Client: The target is the bacterial nickel import ATP-binding protein NikE: MSTLFEARNISFGYDPKKLVLDRVSITIGEGERVGIIGPSGCGKSTLARIMGGYIASQSPGNSAGYTGEILFEGKPLAREGYCPVQLVYQHPERAVNPRWKMGRTLTEAWQLATKFPTQPDEALLRTMGIEREWFERYPAELSGGEIQRFCLARALGPRTRIILADEISTMLDVITQAQIWQALLAITAERGLGLLVITHNPHLAEKICSRILKFEDLKSVEN

The starting design is a 65-residue minibinder: MKKREEERFKETKKKLEELYEELKEKEEKNKGYSSDDEEDDAIKLLELYFEIEKIRKKREKEKRR

Here is the predicted structure of the unmutated complex.
Amino acid sequence: MSTLFEARNISFGYDPKKLVLDRVSITIGEGERVGIIGPSGCGKSTLARIMGGYIASQSPGNSAGYTGEILFEGKPLAREGYCPVQLVYQHPERAVNPRWKMGRTLTEAWQLATKFPTQPDEALLRTMGIEREWFERYPAELSGGEIQRFCLARALGPRTRIILADEISTMLDVITQAQIWQALLAITAERGLGLLVITHNPHLAEKICSRILKFEDLKSVEN
Amino acid sequence: MKKREEERFKETKKKLEELYEELKEKEEKNKGYSSDDEEDDAIKLLELYFEIEKIRKKREKEKRR
């Protein structure tokens, strides 16, 4: 099977004189679980944001963007509509609109994914441990773990092909961490999704990923 | 031996239930339980989940024969 996703020669810096990423390349195969390990603050989350479409490429009107290419199934990745590459953040409370009920947050995202008004299927909700009564709650009425379950469900729309999991369990209690990973791994295996796991914990990466990359090995310090 | 595999499956499920209750109690006490320690403990739960799933898949293959 060929490469599903490729970030090719990605360079970026928040300060134009200081690159955070310098010609970084990474691939994710279909159904492949890839781990990236490294110390906090080294640029792993920045790479995930670029891969997830949250940092734009350089263009005539945007000299602050990244350089390099993002390819999906061998072609430039289209960011219009529902993106098949979905990023799940470390801080779930920062990933949701605090003024929206959780049901609205999930339904709006799934409507984008399916082109029709639709609800997530009951099997997904059951696997994620999401209760229907939570749909009427605002984020402030839920725990971080409950919000993260919604964020994962939001990211697991029917057109999703790759999940980028950026330290998604670190801020959660131990039971919730295990449950979230069990659910995510079950769904990604069932649907053949690619999974990128960004973590500082090499034990986690070794347990769930088939290929593990050290972030410092991805960076080019000299061209 | 099928009986040994069934006993191992049941014992693994019991270990999972026991670990779950142990970690739930540890979390409720809040005695300097760091995020790194929590993650390592969550990995222990994942290991048991994986073992149960491995046995379940083997049993499903044997039933289809």

How does it sit?

Consultant: Every structure and outcome here is computed, not measured. Residues numbered up to 65 in what follows are the binder's, and higher numbers are the target's.

The binder's first helix rests Tyr20 on Ile175 and Leu23 on Val174, while Glu27 hydrogen-bonds to the Val174 backbone. In its second helix, Asp36, Glu39 and Asp40 hydrogen-bond to the loop carrying His200 and Asn201. Ala42, Ile43, Leu45, Leu46, Tyr49 and Phe50 lie against the target's helices, and Glu47 forms a salt bridge with Lys207.

Client: Does arginine in place of Glu39 tend to improve or spoil binding?

Consultant: It is predicted to spoil it badly. Glu39 hydrogen-bonds to Asn201, whereas the arginine candidate finds no reliable placement. Reversing the charge might look helpful with Glu167 nearby, but a long, positive side chain may fit this loop poorly.

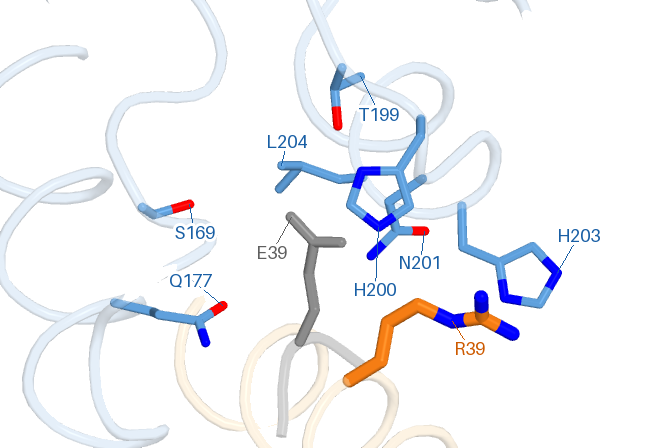
Arginine (orange) in place of Glu39 (gray), with target residues including Gln177, His200 and Asn201 in blue. In every panel, a dashed line is a polar contact in that particular model; the description keeps to bonds found in a majority of the models.

Client: Is the candidate with isoleucine in place of Leu23 a poorer binder than the starting design?

Consultant: No, it is predicted to be better, and becomes the working design. Both side chains touch Val174, which Tyr33 now reaches too, though Glu27 eases off Asp173 and Ala42 off Ala178. Isoleucine's branching may settle the binder differently around Val174.

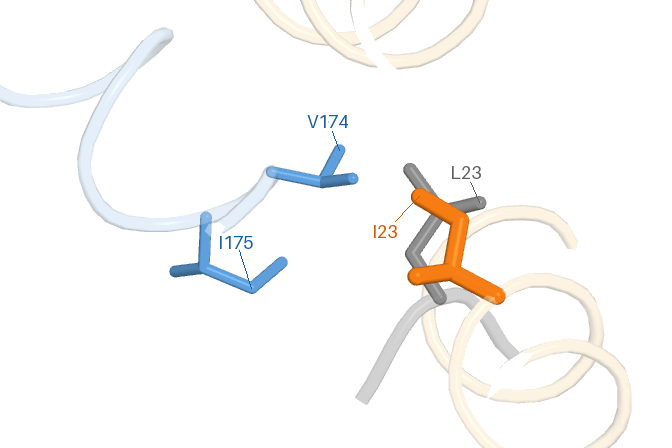
Isoleucine in place of Leu23, beside target Val174 and Ile175.

Client: Would lysine in place of Glu39, with histidine in place of Leu46, make a stronger or weaker candidate?

Consultant: Far weaker, the predictions suggest. Glu39 bonds to His200 and Asn201, and Leu46 lies against Trp181, Gln182 and Ile208. With both swapped, no dependable complex emerges. The reversed charge, the more polar ring on a hydrophobic patch, or both could be responsible.

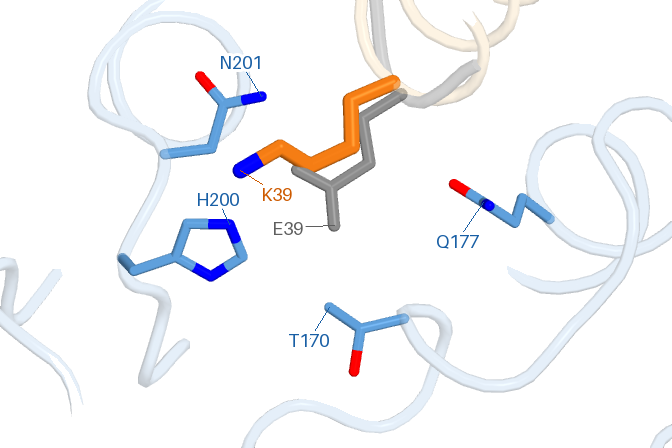
Lysine in place of Glu39, overlaid on the earlier design's pose near target His200 and Asn201.

Client: Do glutamine in place of Glu38 and isoleucine in place of Phe50 help or hurt?

Consultant: They are expected to help, and both are kept. Gln38 touches Val174 as glutamate does, while Ile50 only grazes Leu185, giving up phenylalanine's packing there and on Lys207. These contacts do not explain the gain.

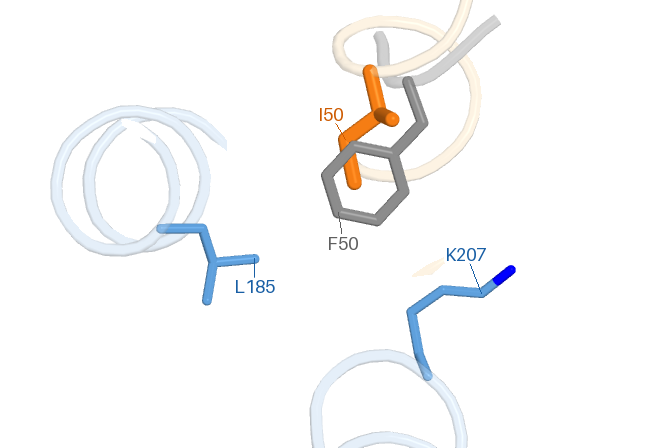
Isoleucine in place of Phe50, with target Leu185 and Lys207.

Client: Does aspartate in place of Glu47 give a poorer binder than the working design?

Consultant: No, an equivalent one by prediction, so Glu47 stays. The shorter acid loses its packing against Lys207 but keeps the salt bridge, suggesting that the extra length matters little.

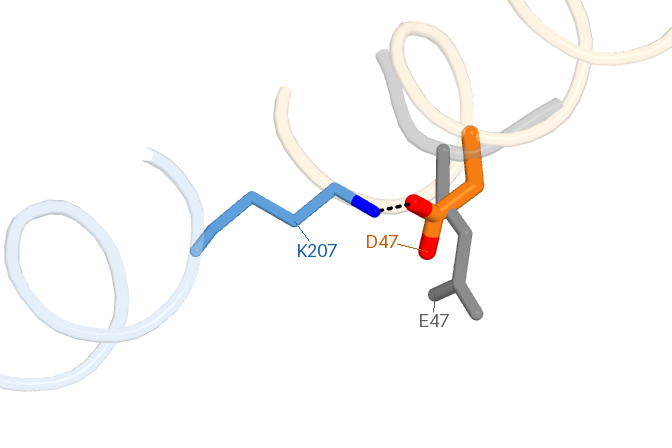
Aspartate in place of Glu47, beside target Lys207.

Client: Would arginine in place of Ile43 be stronger or weaker?

Consultant: Much weaker, as modelled. Isoleucine nestles against His203, Leu204 and Lys207, while arginine retains only His203. It probably sacrifices a compact hydrophobic fit and brings positive charge toward Lys207.

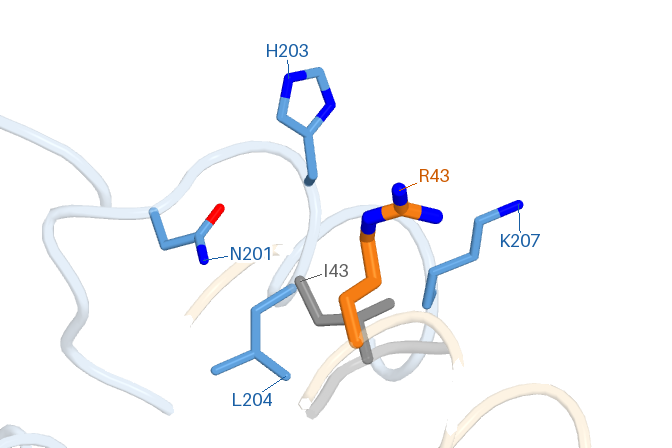
Arginine in place of Ile43, near target His203, Leu204 and Lys207.

Client: Do isoleucine in place of Glu39 and glutamate in place of Leu46 improve or spoil binding?

Consultant: They spoil predicted binding severely, leaving no trustworthy pose. Isoleucine cannot make Glu39's side-chain hydrogen bonds to His200 and Asn201, and glutamate puts a charge where Leu46 covers Trp181, Gln182 and Leu185. Either could be costly.

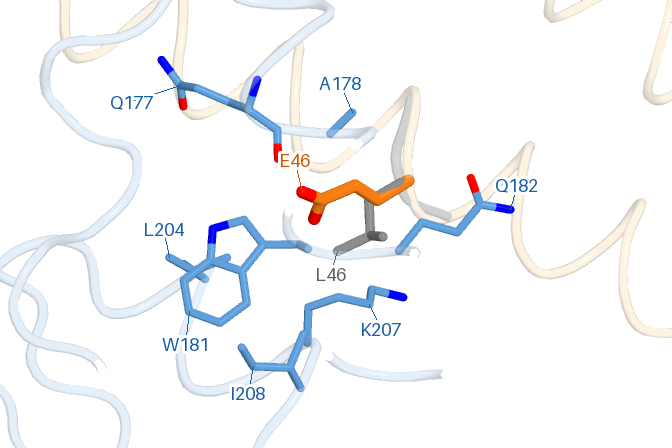
Glutamate in place of Leu46, overlaid on the earlier design's pose near target Trp181, Gln182 and Ile208.

Client: Is a candidate with aspartate in place of Glu39 and methionine in place of Ala42 a poorer binder?

Consultant: No, it is computed to be better, and both swaps join the working design. Ala42 touches only Gln177, whereas methionine also reaches Val174, Ala178, Trp181 and Leu204. Asp39 rests against Asn201, without glutamate's hydrogen bonds. Elsewhere, Ile23 and Lys24 meet Ile175, and Glu27 regains its bond to the Val174 backbone. Methionine plausibly fills a hydrophobic hollow, though the swaps come together and share the credit.

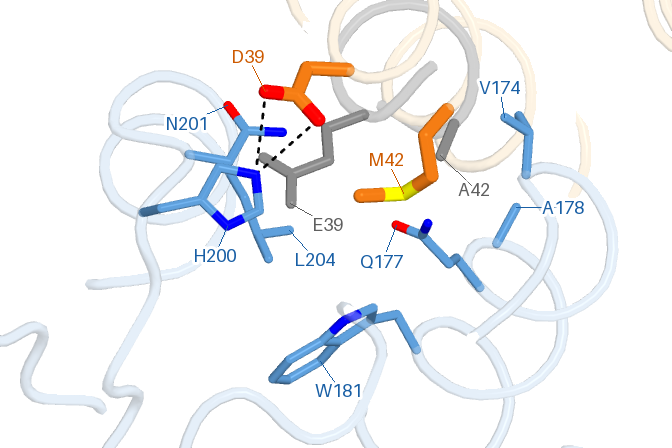
Methionine in place of Ala42 and aspartate in place of Glu39, with target Gln177, Trp181, Asn201 and Leu204.

Client: Would glutamate in place of Asp39, with asparagine in place of Glu53, be stronger or weaker?

Consultant: Neither; predicted binding is about the same, and the working design stands. Glu39 only brushes His200 and Asn201, losing aspartate's packing, while Asn53 turns a faint contact with Gln182 into a hydrogen bond. The effects may cancel, or both may be small.

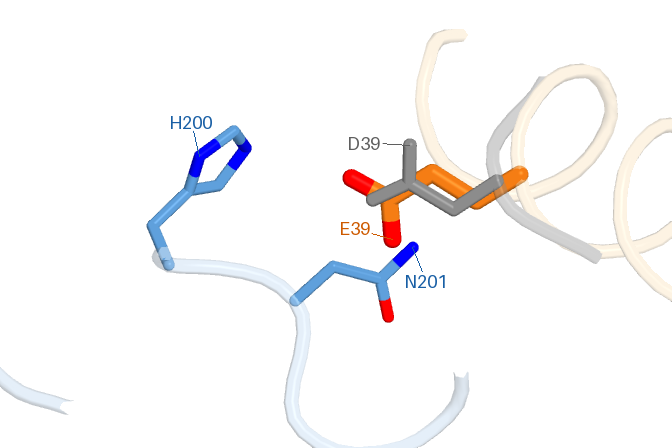
Glutamate in place of Asp39, beside target His200 and Asn201.

Client: Do phenylalanine in place of Asp41 and leucine in place of Met42 tend to improve binding or spoil it?

Consultant: They are predicted to spoil it. Phe41 presses on Val174, which aspartate merely skims, but Leu42 lacks methionine's reach to Val174 and Trp181. Lys24 also leaves Ile175, and Glu27 leaves Val174. A less well filled hollow is one possible cause, and crowding by the new ring is another.

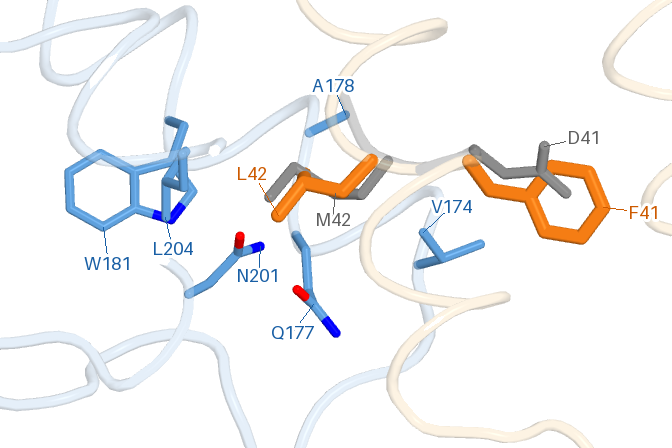
Leucine in place of Met42 and phenylalanine in place of Asp41, near target Val174, Ala178, Trp181 and Leu204.

Client: Does leucine in place of Asp40 make a poorer binder?

Consultant: No, it is modelled as equivalent, and Asp40 stays. Leucine sits more closely against His203, and Leu46 picks up Leu185, but the added contact brings no clear benefit.

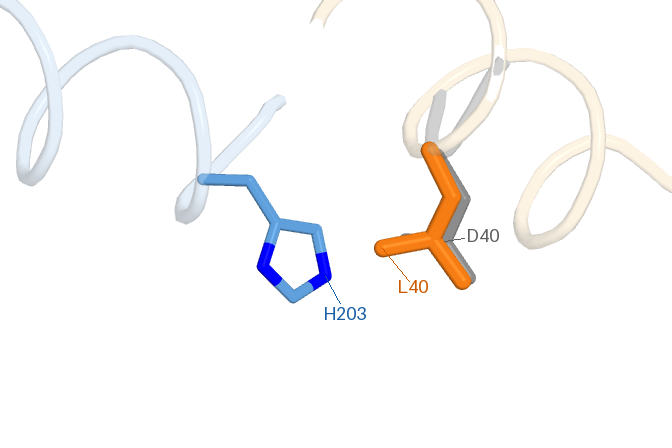
Leucine in place of Asp40, beside target His203.

Client: Would valine in place of Ile43 and histidine in place of Glu53 make a stronger or weaker candidate?

Consultant: Stronger, by prediction, and both are carried forward. Valine keeps His203 and Leu204 and adds Lys207. His53 lies on Ala186, whereas glutamate only grazes Gln182, and Leu46 gains Leu185. The helix may seat more snugly, through either swap or both.

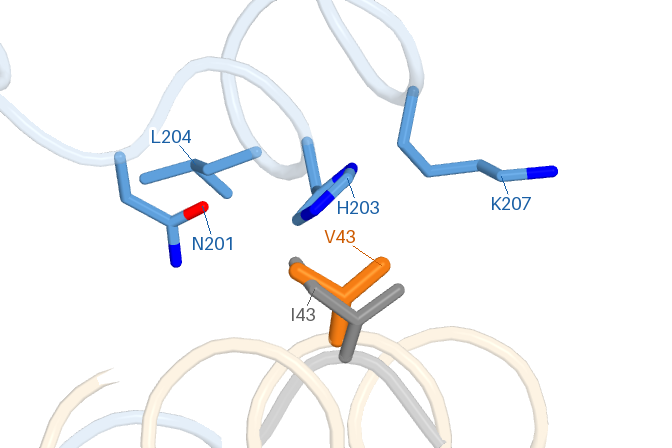
Valine in place of Ile43, near target His203, Leu204 and Lys207.

Client: Do lysine in place of Leu45 and leucine in place of Tyr49 improve or spoil binding?

Consultant: They are expected to spoil it. Lys45 still touches Ile175 and Ala178, and Leu49 still meets Ala178, Gln179 and Gln182. However, tyrosine's hydrogen bond to Gln179 disappears, as does Glu27's to Val174. Those losses, or a charge on a hydrophobic surface, could explain the decline.

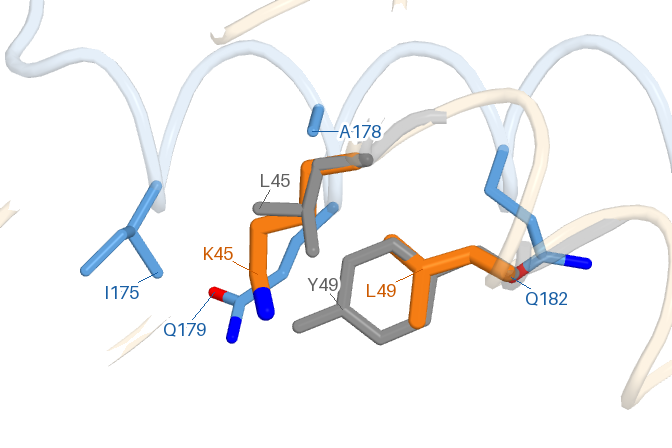
Leucine in place of Tyr49 and lysine in place of Leu45, with target Ile175, Ala178, Gln179 and Gln182.

Client: Is the candidate with tryptophan in place of Glu27 and glutamate in place of His53 poorer than the working design?

Consultant: Yes, it is a poorer binder in the predictions. Tryptophan removes a like charge near Asp173, but forfeits the Val174 backbone bond and finds no lasting contact. Ile23 and Lys24 slip off Ile175, Tyr33 slips off Val174, and position 53 loses Ala186. Any relief from repulsion seems outweighed.

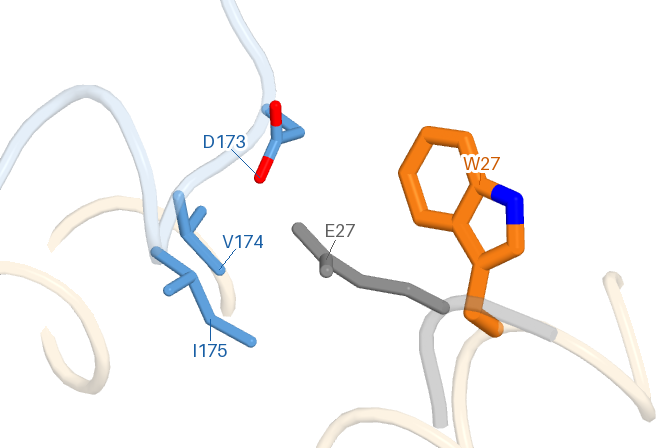
Tryptophan in place of Glu27, with target Asp173, Val174 and Ile175.

Client: Would asparagine in place of Asp41 be stronger or weaker?

Consultant: Weaker, as computed. Asp41 scarcely reaches Val174, and asparagine has no consistent target contact. Leu45 gains Val174, but Ile23 and Lys24 lose Ile175, so the effect may be indirect, through the placement of the first helix.

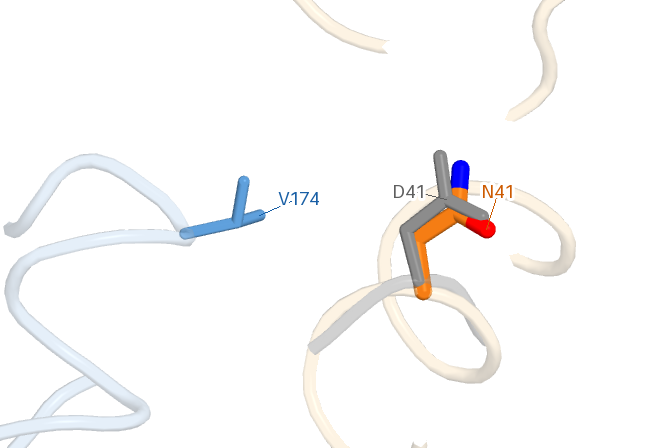
Asparagine in place of Asp41, with target Val174.

Client: Do tryptophan in place of Ile23 and asparagine in place of Asp39 help or harm binding?

Consultant: They are predicted to harm it greatly. Trp23 keeps Val174 and Ile175 and adds Asp173, while Asn39 retains aspartate's contacts with Asn201. Yet Lys24 loses Ile175, and Glu27 its bond to Val174. The bulky ring may displace the first helix, or the charge at 39 may matter; the contacts alone hardly explain so large a drop.

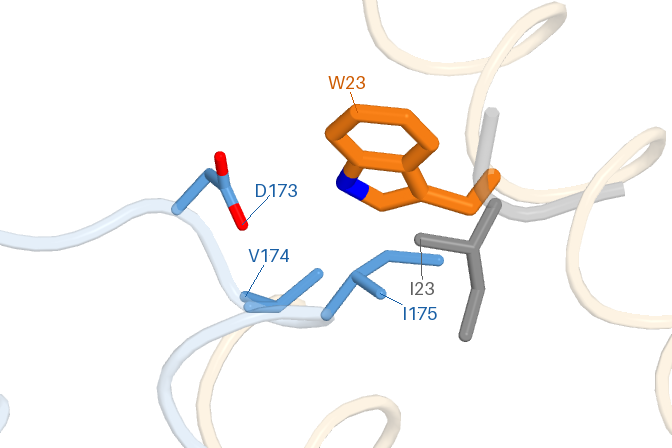
Tryptophan in place of Ile23, beside target Asp173, Val174 and Ile175.

Client: Which design comes out best overall?

Consultant: The working design that gains Val43 and His53, which is predicted to bind far better than the start: MKKREEERFKETKKKLEELYEEIKEKEEKNKGYSSDDQDDDMVKLLELYIEIHKIRKKREKEKRR

It also carries Ile23, Gln38, Asp39, Met42 and Ile50.

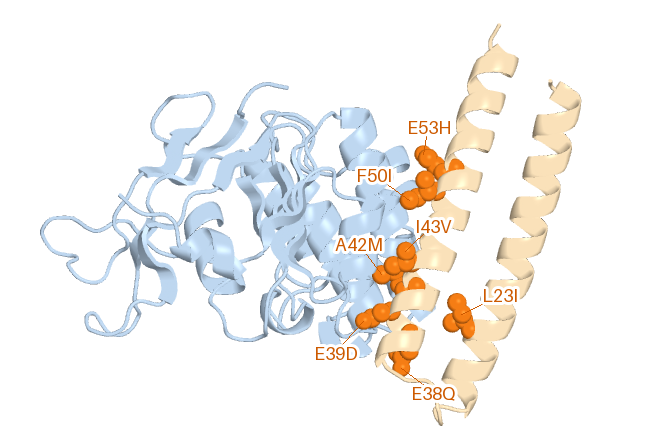
The final complex, with the target pale blue, the binder pale orange and side chains that differ from the start as orange spheres.

Client: What does this target want from a binder?

Consultant: The predictions favor a hydrophobic face on the second helix: long, flexible Met42 reaching Trp181 and Leu204, compact valine or isoleucine at 43, Leu45 on Ile175 and Ala178, and Leu46 on Trp181 and Leu185. Tyr20, Ile23, Lys24, Tyr33 and Gln38 gather around Val174 and Ile175, and His53 extends the interface to Ala186.

Around that face, they favor an acid at 39 beside Asn201, an acid at 47 paired with Lys207, Glu27 bonded to the Val174 backbone and Tyr49 bonded to Gln179. Asp41 seems worth keeping despite its slight contact.

They argue against arginine at 39 or 43. With less certainty, since these swaps come in pairs, they also discourage other non-acidic residues at 39, charged or polar ones at 45 and 46, leucine at 42 or 49, and tryptophan at 23 or 27.